# Editing a minibinder against the NUDIX enzyme YjhB

A tryptophan sits between two prolines in a loop near the N-terminus of YjhB, a NUDIX-family ADP-ribose pyrophosphatase from Marininema mesophilum. Together with nearby strands and loops, it formed the site for a 75-residue helical minibinder. All structures and outcomes here were computed by a prediction model, and none was measured in the laboratory.

Target sequence: MGVSVPWPILVKGVLLVGGKVLLLRNERGELELPGGRLEIGESPEKCLLRKIHGETQLSCVISTPPVDAWVFEGLPGREVFIVTYHCKCFDLSLLRVSDEHQEYSLISLGELDRKDLPEGYRRGILRAAKLETG

Starting binder: NERLRRSLERRLRRAALAAGPAQNDPRALERTARDIRRAIREIEREFPPDDREANALKFAFQVVLHMVRKWLAAQ

In silico complex, binder last:
């Protein structure tokens, strides 16, 4: 199985709190940014807000342009295209994630070199962090 | 038109792989945008408007083009 058709597109958000990024643990034990699959005809930005709210109960605003885009092969022969945005939530104290298949972690920006975080996420996280120092 | 669809899928993958790294390279972004627009025109010319697979492929190209245009505008 080579390139997927149609190609799945994921939109992902970088939420930063006190020098830490919000990550969710997936069913394979890997950390990933919150977000999800873009539906045909859907705005990437609206999709991302909907997915973040569904996964975390958070309401956010999204910075444009996106901070990164990359192709990730999460399973052999199964590629997805990931578009990454910087996001800012209104009230992180409302954070609540699904109990069954995902947990959240707040990971310091100095600790992103990890085996359980796909390397391709690191670039977008760091780019988003630079936007907050401006 | 199966051969054309596979060619377009490879071109989509190439464009998607190029976009993020080229974020601060306006000439690379312009080349990518041109390649994507050409692909979209081929899809519109060569496939019926109700072909769901072709429309999904066109949508994916449009998403990559959307991002490339945003990065170009931010230069």
């Amino acid at each position: 199985m080579g390139v997927s058709v149609p190609w799945p597109i994921l939109v992902k958000g970088v939420l930063l709190v006190g020098g830490k990024v919000l990550l969710l643990r997936n069913e394979r034990g890997e950390l990933e940014l919150p977000g999800g699959r873009l539906e045909i005809g859907e705005s990437p930005e609206k999709c991302l807000l909907r997915k973040i709210h569904g996964e975390t109960q958070l309401s956010c605003v999204i910075s444009t342009p996106p901070v990164d885009a990359w192709v990730f092969e999460g399973l052999p022969g199964r590629e997805v295209f990931i578009v990454t945005y910087h996001c800012k939530c209104f009230d992180l104290s409302l954070l609540r994630v699904s109990d069954e298949h995902q947990e959240y972690s707040l990971i310091s920006l100095g600790e992103l070199d990890r085996k359980d975080l796909p390397e391709g996420y690191r670039r977008g996280i760091l780019r988003a962090a630079k936007l907050e120092t401006g | 038109n199966e051969r054309l669809r596979r060619s377009l899928e490879r071109r989509l993958r190439r464009a998607a792989l190029a976009a993020g790294p080229a974020q601060n390279d306006p000439r690379a972004l312009e080349r990518t945008a041109r390649d994507i627009r050409r692909a979209i025109r081929e899809i519109e010319r060569e496939f019926p408007p109700d072909d769901r697979e072709a429309n999904a492929l066109k949508f994916a190209f449009q998403v990559v083009l959307h991002m490339v245009r945003k990065w170009l505008a931010a230069q």

In the starting model, the binder's first helix lay against the target's W7, E79 and F81. Its third helix reached the target loops at L38 to G41 and at P65 and P66. Each round tested an edit on the running best, initially this starting design.

## Round 1: F59->L

The binder's F59, in the third helix, rested on the target's L38, E39, I40 and G41. Leucine there was predicted to destabilize the complex severely. It only grazed L38, and the hydrogen bond from the binder's Q23 disappeared. A smaller, branched side chain probably could not cover the loop as the flat ring had.

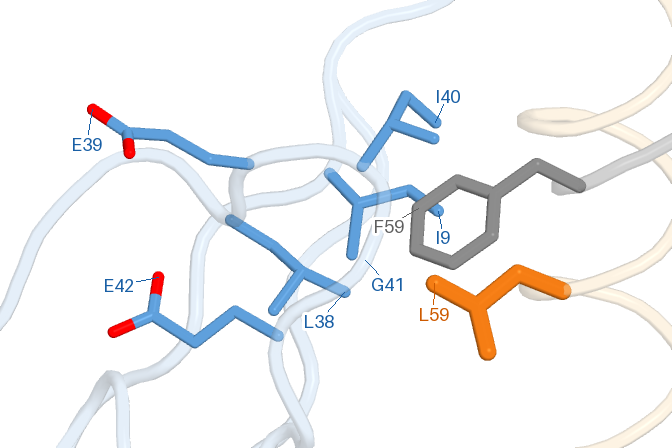
F59->L beside target residues L38 to E42, with the old side chain gray, the new one orange and the target blue. In every panel, a dashed line is a polar contact in that particular model; only those that persist from model to model count as bonds in the text.

## Round 2: A56->W

A56, also in the third helix, made a small contact with the target's P6. The tryptophan variant was far inferior by the score. It had no reliable pose, so its contacts could not be read, although a large indole may simply not fit here.

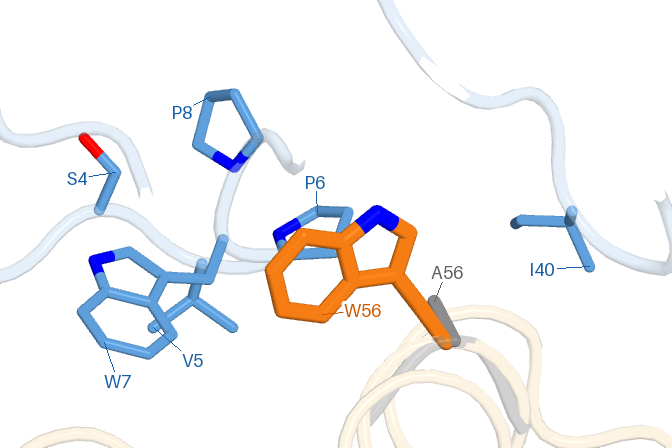
A56->W laid onto the earlier pose, near target residues S4 to P8 and I40.

## Round 3: G20->S

G20, in the first helix, lightly brushed the target's D68, A69 and R127. Serine was predicted to destabilize the complex greatly. It found no consistent partner, and the binder's Q23 lost its hydrogen bond. Having no side chain may be what let glycine bring the helix close.

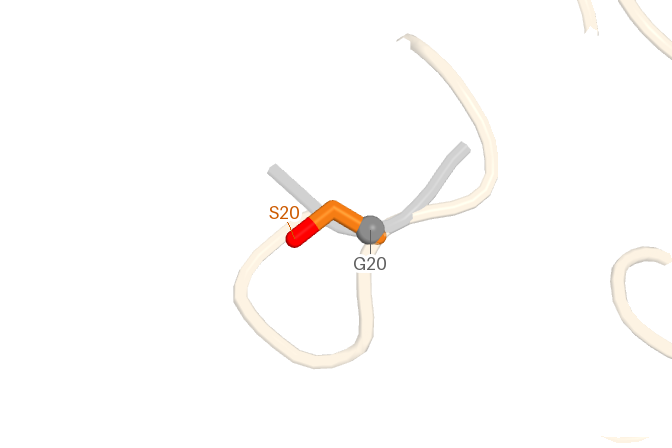
G20->S with the old binder laid onto the new pose, and no target residue near enough to draw.

## Round 4: A56->M

Methionine next replaced the alanine that touched the target's P6. By the score, the result was inferior. M56 reached the target's I9, L38 and I40, but the binder sat in a different pose. As with tryptophan, extra bulk seemed incompatible with the original fit.

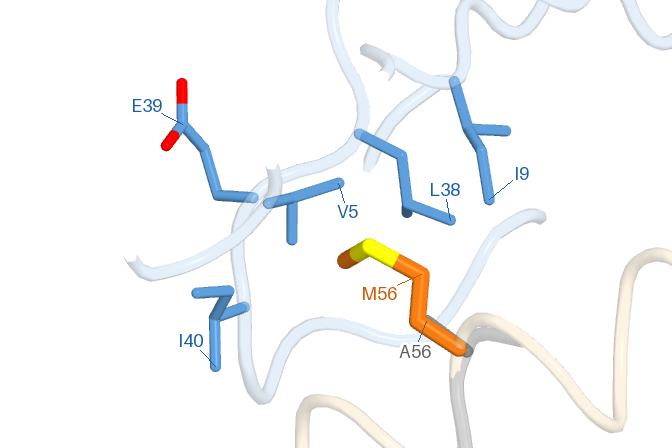
A56->M near target V5, I9 and L38 to I40, with the old binder laid onto the new pose.

## Round 5: Q23->N

Q23, in the first helix, hydrogen-bonded to the backbone of the target's V67. A large destabilization was predicted for asparagine. N23 held no lasting contact, and the binder's M67 came off the target's P66. The amide, now one methylene shorter, probably could not reach.

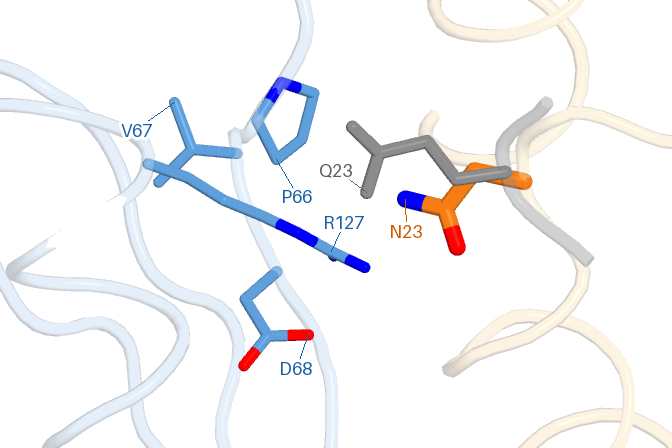
Q23->N beside target P66, V67, D68 and R127.

## Round 6: F59->K

Lysine took the place of the ring covering the target's L38 to G41. This variant scored as far inferior. K59 barely reached the target's L38 and E42, and the binder's A16 left the target's W7. Despite the nearby glutamates, this loop appeared to favor a broad nonpolar face over a positive charge.

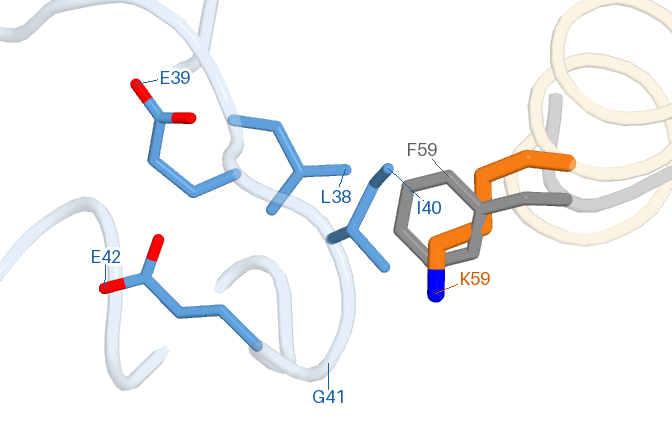
F59->K against target residues L38 to E42.

## Round 7: Q23->E

Glutamate kept the length of Q23 but removed the amide that bonded to the target's V67 backbone. The edit was predicted to destabilize the complex. E23 formed a salt bridge with the target's R127 instead. An exposed ion pair may not have repaid the cost of placing a carboxylate near the backbone and the acidic D68 of the target.

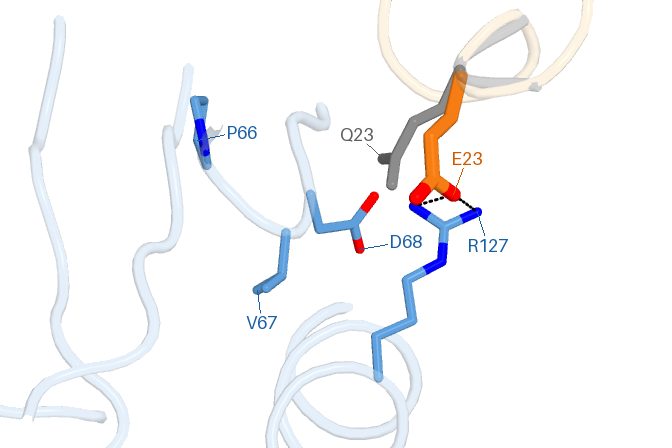
Q23->E with target P66, V67, D68 and R127.

## Round 8: L12->R

L12, in the first helix, lay against the target's W7. Arginine proved far inferior by the score, and the model could not place the binder with confidence. Arginine can stack on tryptophan, but here a long, charged side chain probably disrupted a compact hydrophobic contact.

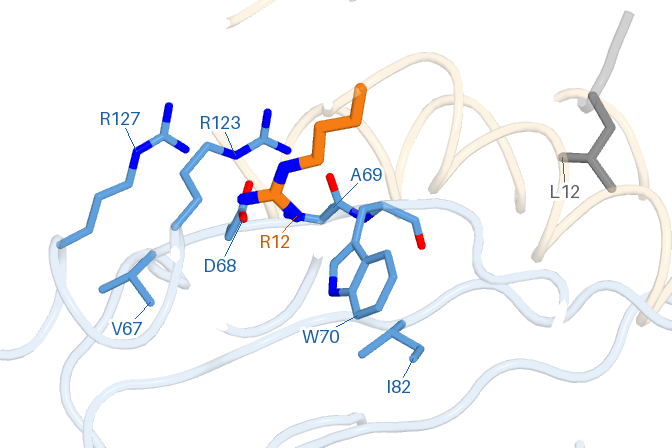
L12->R laid onto the earlier pose, with target V67 to W70, I82, R123 and R127 drawn.

## Round 9: E9->D

The binder's E9, in the first helix, leaned on the target's V5. Aspartate left the score essentially unchanged, so the edit was not kept. D9 hardly touched V5, suggesting that this contact mattered little. The binder's R13 and A56 also stopped packing on the target's E79 and P6, respectively, at no evident cost.

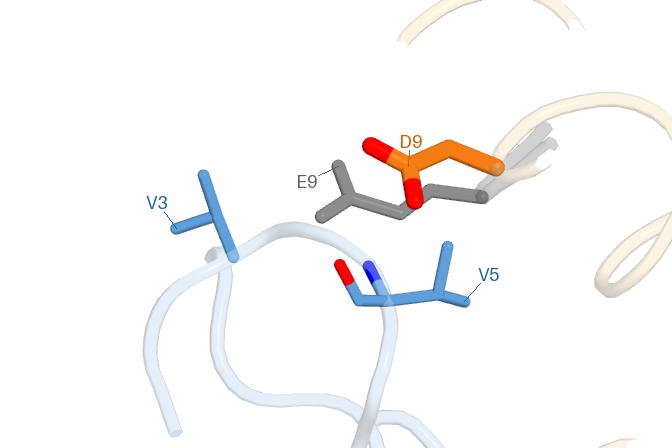
E9->D near target V3 and V5.

## Round 10: E9->V

Valine put a nonpolar side chain where E9 had met the target's V5. The complex was predicted to be destabilized. V9 touched the target's P6, while the binder's F59 lost the target's G41. Valine's poor fit to helices or the missing negative charge could be responsible, but the contacts did not settle which.

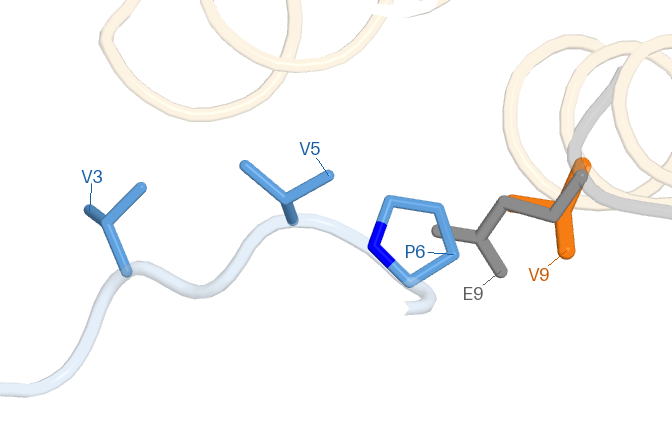
E9->V beside target V3, V5 and P6.

## Round 11: P21->W

P21, in the first helix, only skimmed the target's R123. Tryptophan was inferior by the score. The larger ring still barely met R123, so its bulk bought no new interface. The contacts offered no clear reason for the decline.

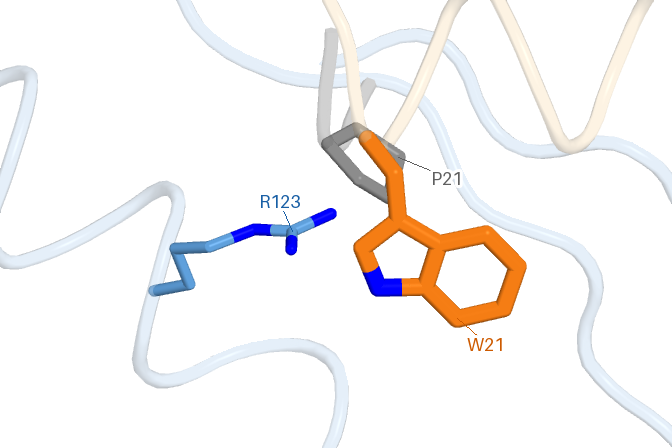
P21->W near target R123.

## Round 12: K70->F

K70, in the third helix, rested against the target's P65. Phenylalanine was predicted to destabilize the complex. It kept P65 and added the target's T64, so more contact did not mean a better design. Lysine may suit this spot because its charge can face water or the target's nearby E45.

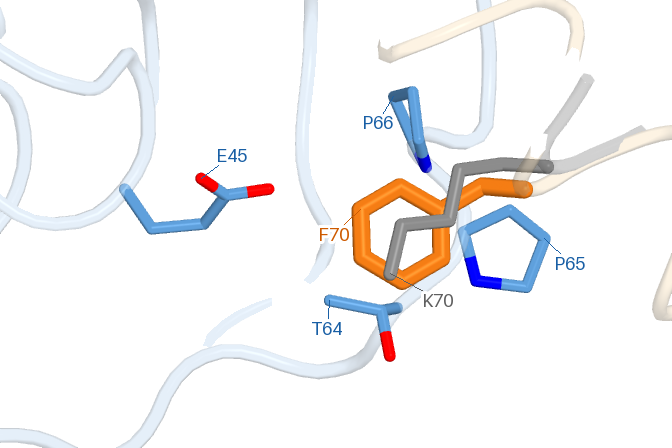
K70->F with target E45, T64, P65 and P66.

## Round 13: A60->N

A60, in the third helix, made only faint contact with the target's I9. Asparagine was predicted to stabilize the complex greatly, and this variant became the running best. N60 packed on the target's P6 and hydrogen-bonded to the backbone of W7, while the binder's H66 gained the target's P44. Loops often leave backbone groups unpaired, and the short amide probably supplied a partner that alanine could not.

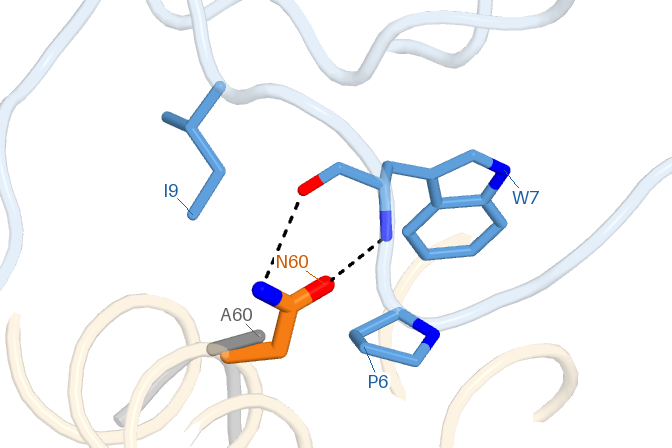
A60->N beside target P6, W7 and I9.

## Round 14: Q23->M

With N60 in place, methionine replaced the glutamine bonded to the target's V67 backbone. The score was about level, and Q23 stayed. M23 packed on V67, apparently making up for the lost bond. A long, uncharged side chain fits all the results at this position, though methionine alone was tested alongside N60.

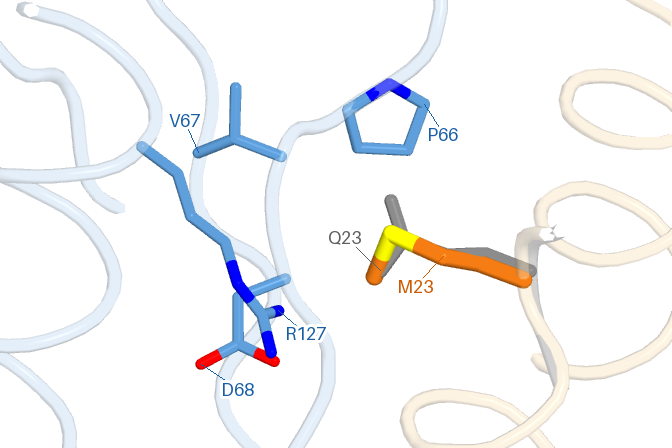
Q23->M next to target P66, V67, D68 and R127.

## Round 15: K70->P

Proline replaced the lysine lying on the target's P65. The prediction was a severe destabilization. P70 still touched P65, but distant contacts vanished: the binder's E9 and L12 left the target's V5, and N60 stopped packing on P6. Proline lacks the backbone NH that a helix needs, so it probably distorted the third helix as well as removing the charge.

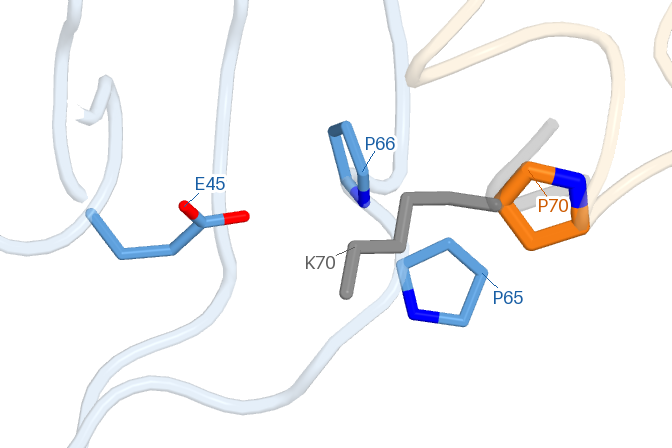
K70->P near target E45, P65 and P66.

## Round 16: L57->V

In the running best, L57 of the third helix touched the target's P6. Valine was neither superior nor inferior by the score, and leucine was retained. V57 made the same contact, suggesting that either aliphatic side chain was enough.

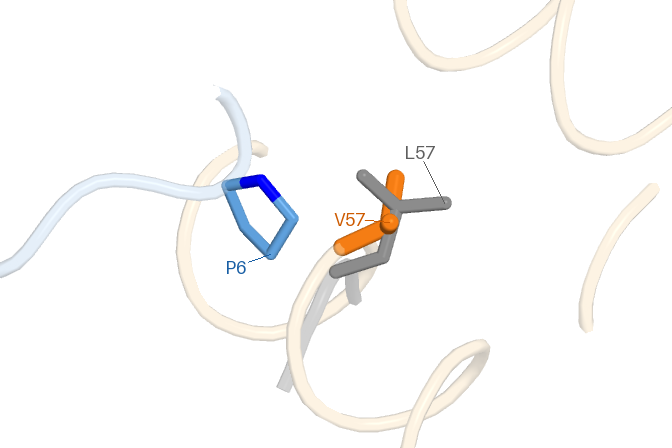
L57->V beside target P6.

## Round 17: A16->M

A16, in the first helix, sat against the target's W7 and F81. The methionine variant was superior by the score and became the running best. M16 kept both partners and added the target's I9. Its flexible chain probably filled spare room among these hydrophobic residues, outweighing the loss of the binder's E9 and L12 packing on V5 and of N60 packing on P6.

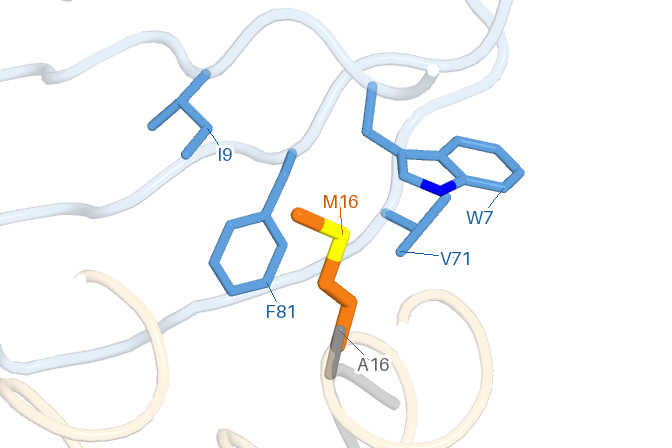
A16->M among target W7, I9, V71 and F81.

## Round 18: W71->N

The binder's W71, in the third helix, covered the target's P65, P66 and D68 and hydrogen-bonded to the P66 backbone. Asparagine was predicted to destabilize the complex sharply. N71 barely reached P65, the binder's Q23 lost its hydrogen bond, and its V64 left the target's F81. A small amide apparently could not replace an indole that both stacked on prolines and donated a hydrogen bond.

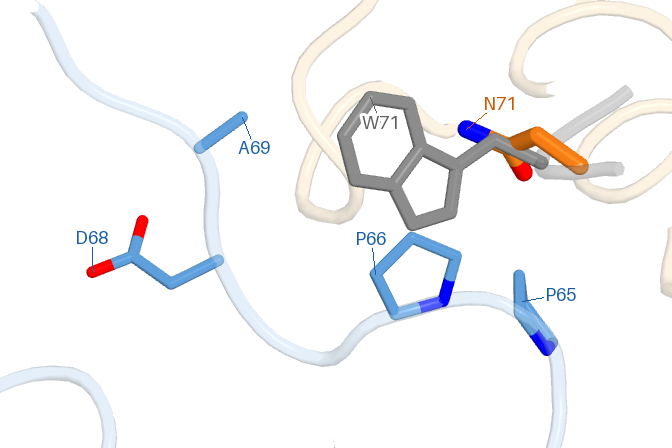
W71->N with target P65, P66, D68 and A69.

## The resulting design

The overall best was A60->N + A16->M. It was far superior to the start by the score, and its interface was predicted with confidence. In its model, N60 hydrogen-bonded to the target backbone at both P6 and W7 and packed on I9.

Final binder: NERLRRSLERRLRRAMLAAGPAQNDPRALERTARDIRRAIREIEREFPPDDREANALKFNFQVVLHMVRKWLAAQ

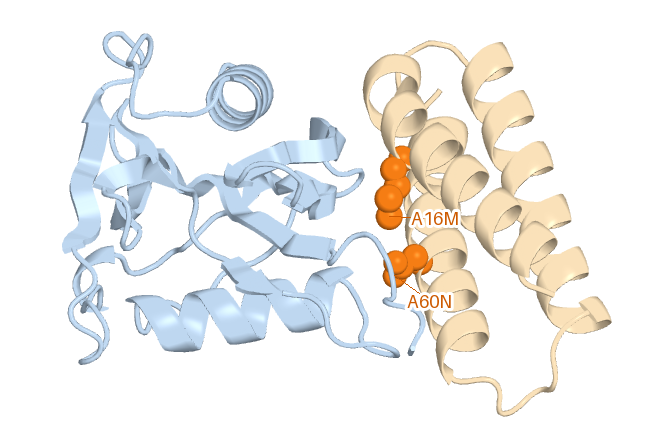
The final complex, with the target pale blue, the binder pale orange and the changed side chains as orange spheres.

## What this target wants from a binder

Around the target's W7, the predictions favored a short amide at binder position 60 to pair with the loop backbone. They also favored methionine at 16 to fill the space by W7, I9 and F81, with leucine at 12 against the indole.

Aromatic rings were preferred on the other two loops: F59 over the target's L38 to G41, and W71 over its P65 and P66. The binder's V63, V64 and M67 provided hydrophobic packing between them but were never varied. Position 23 did best with a long, neutral side chain reaching the target's V67, and position 70 with lysine. Positions 9 and 57 tolerated conservative edits.

The predictions argued against enlarging the binder's G20, P21 or A56, shrinking either aromatic ring, putting charge at 12, 23 or 59, and placing valine at 9 or proline at 70. New contacts were favored where they seemed to fill a gap or satisfy the target's backbone while preserving the pose.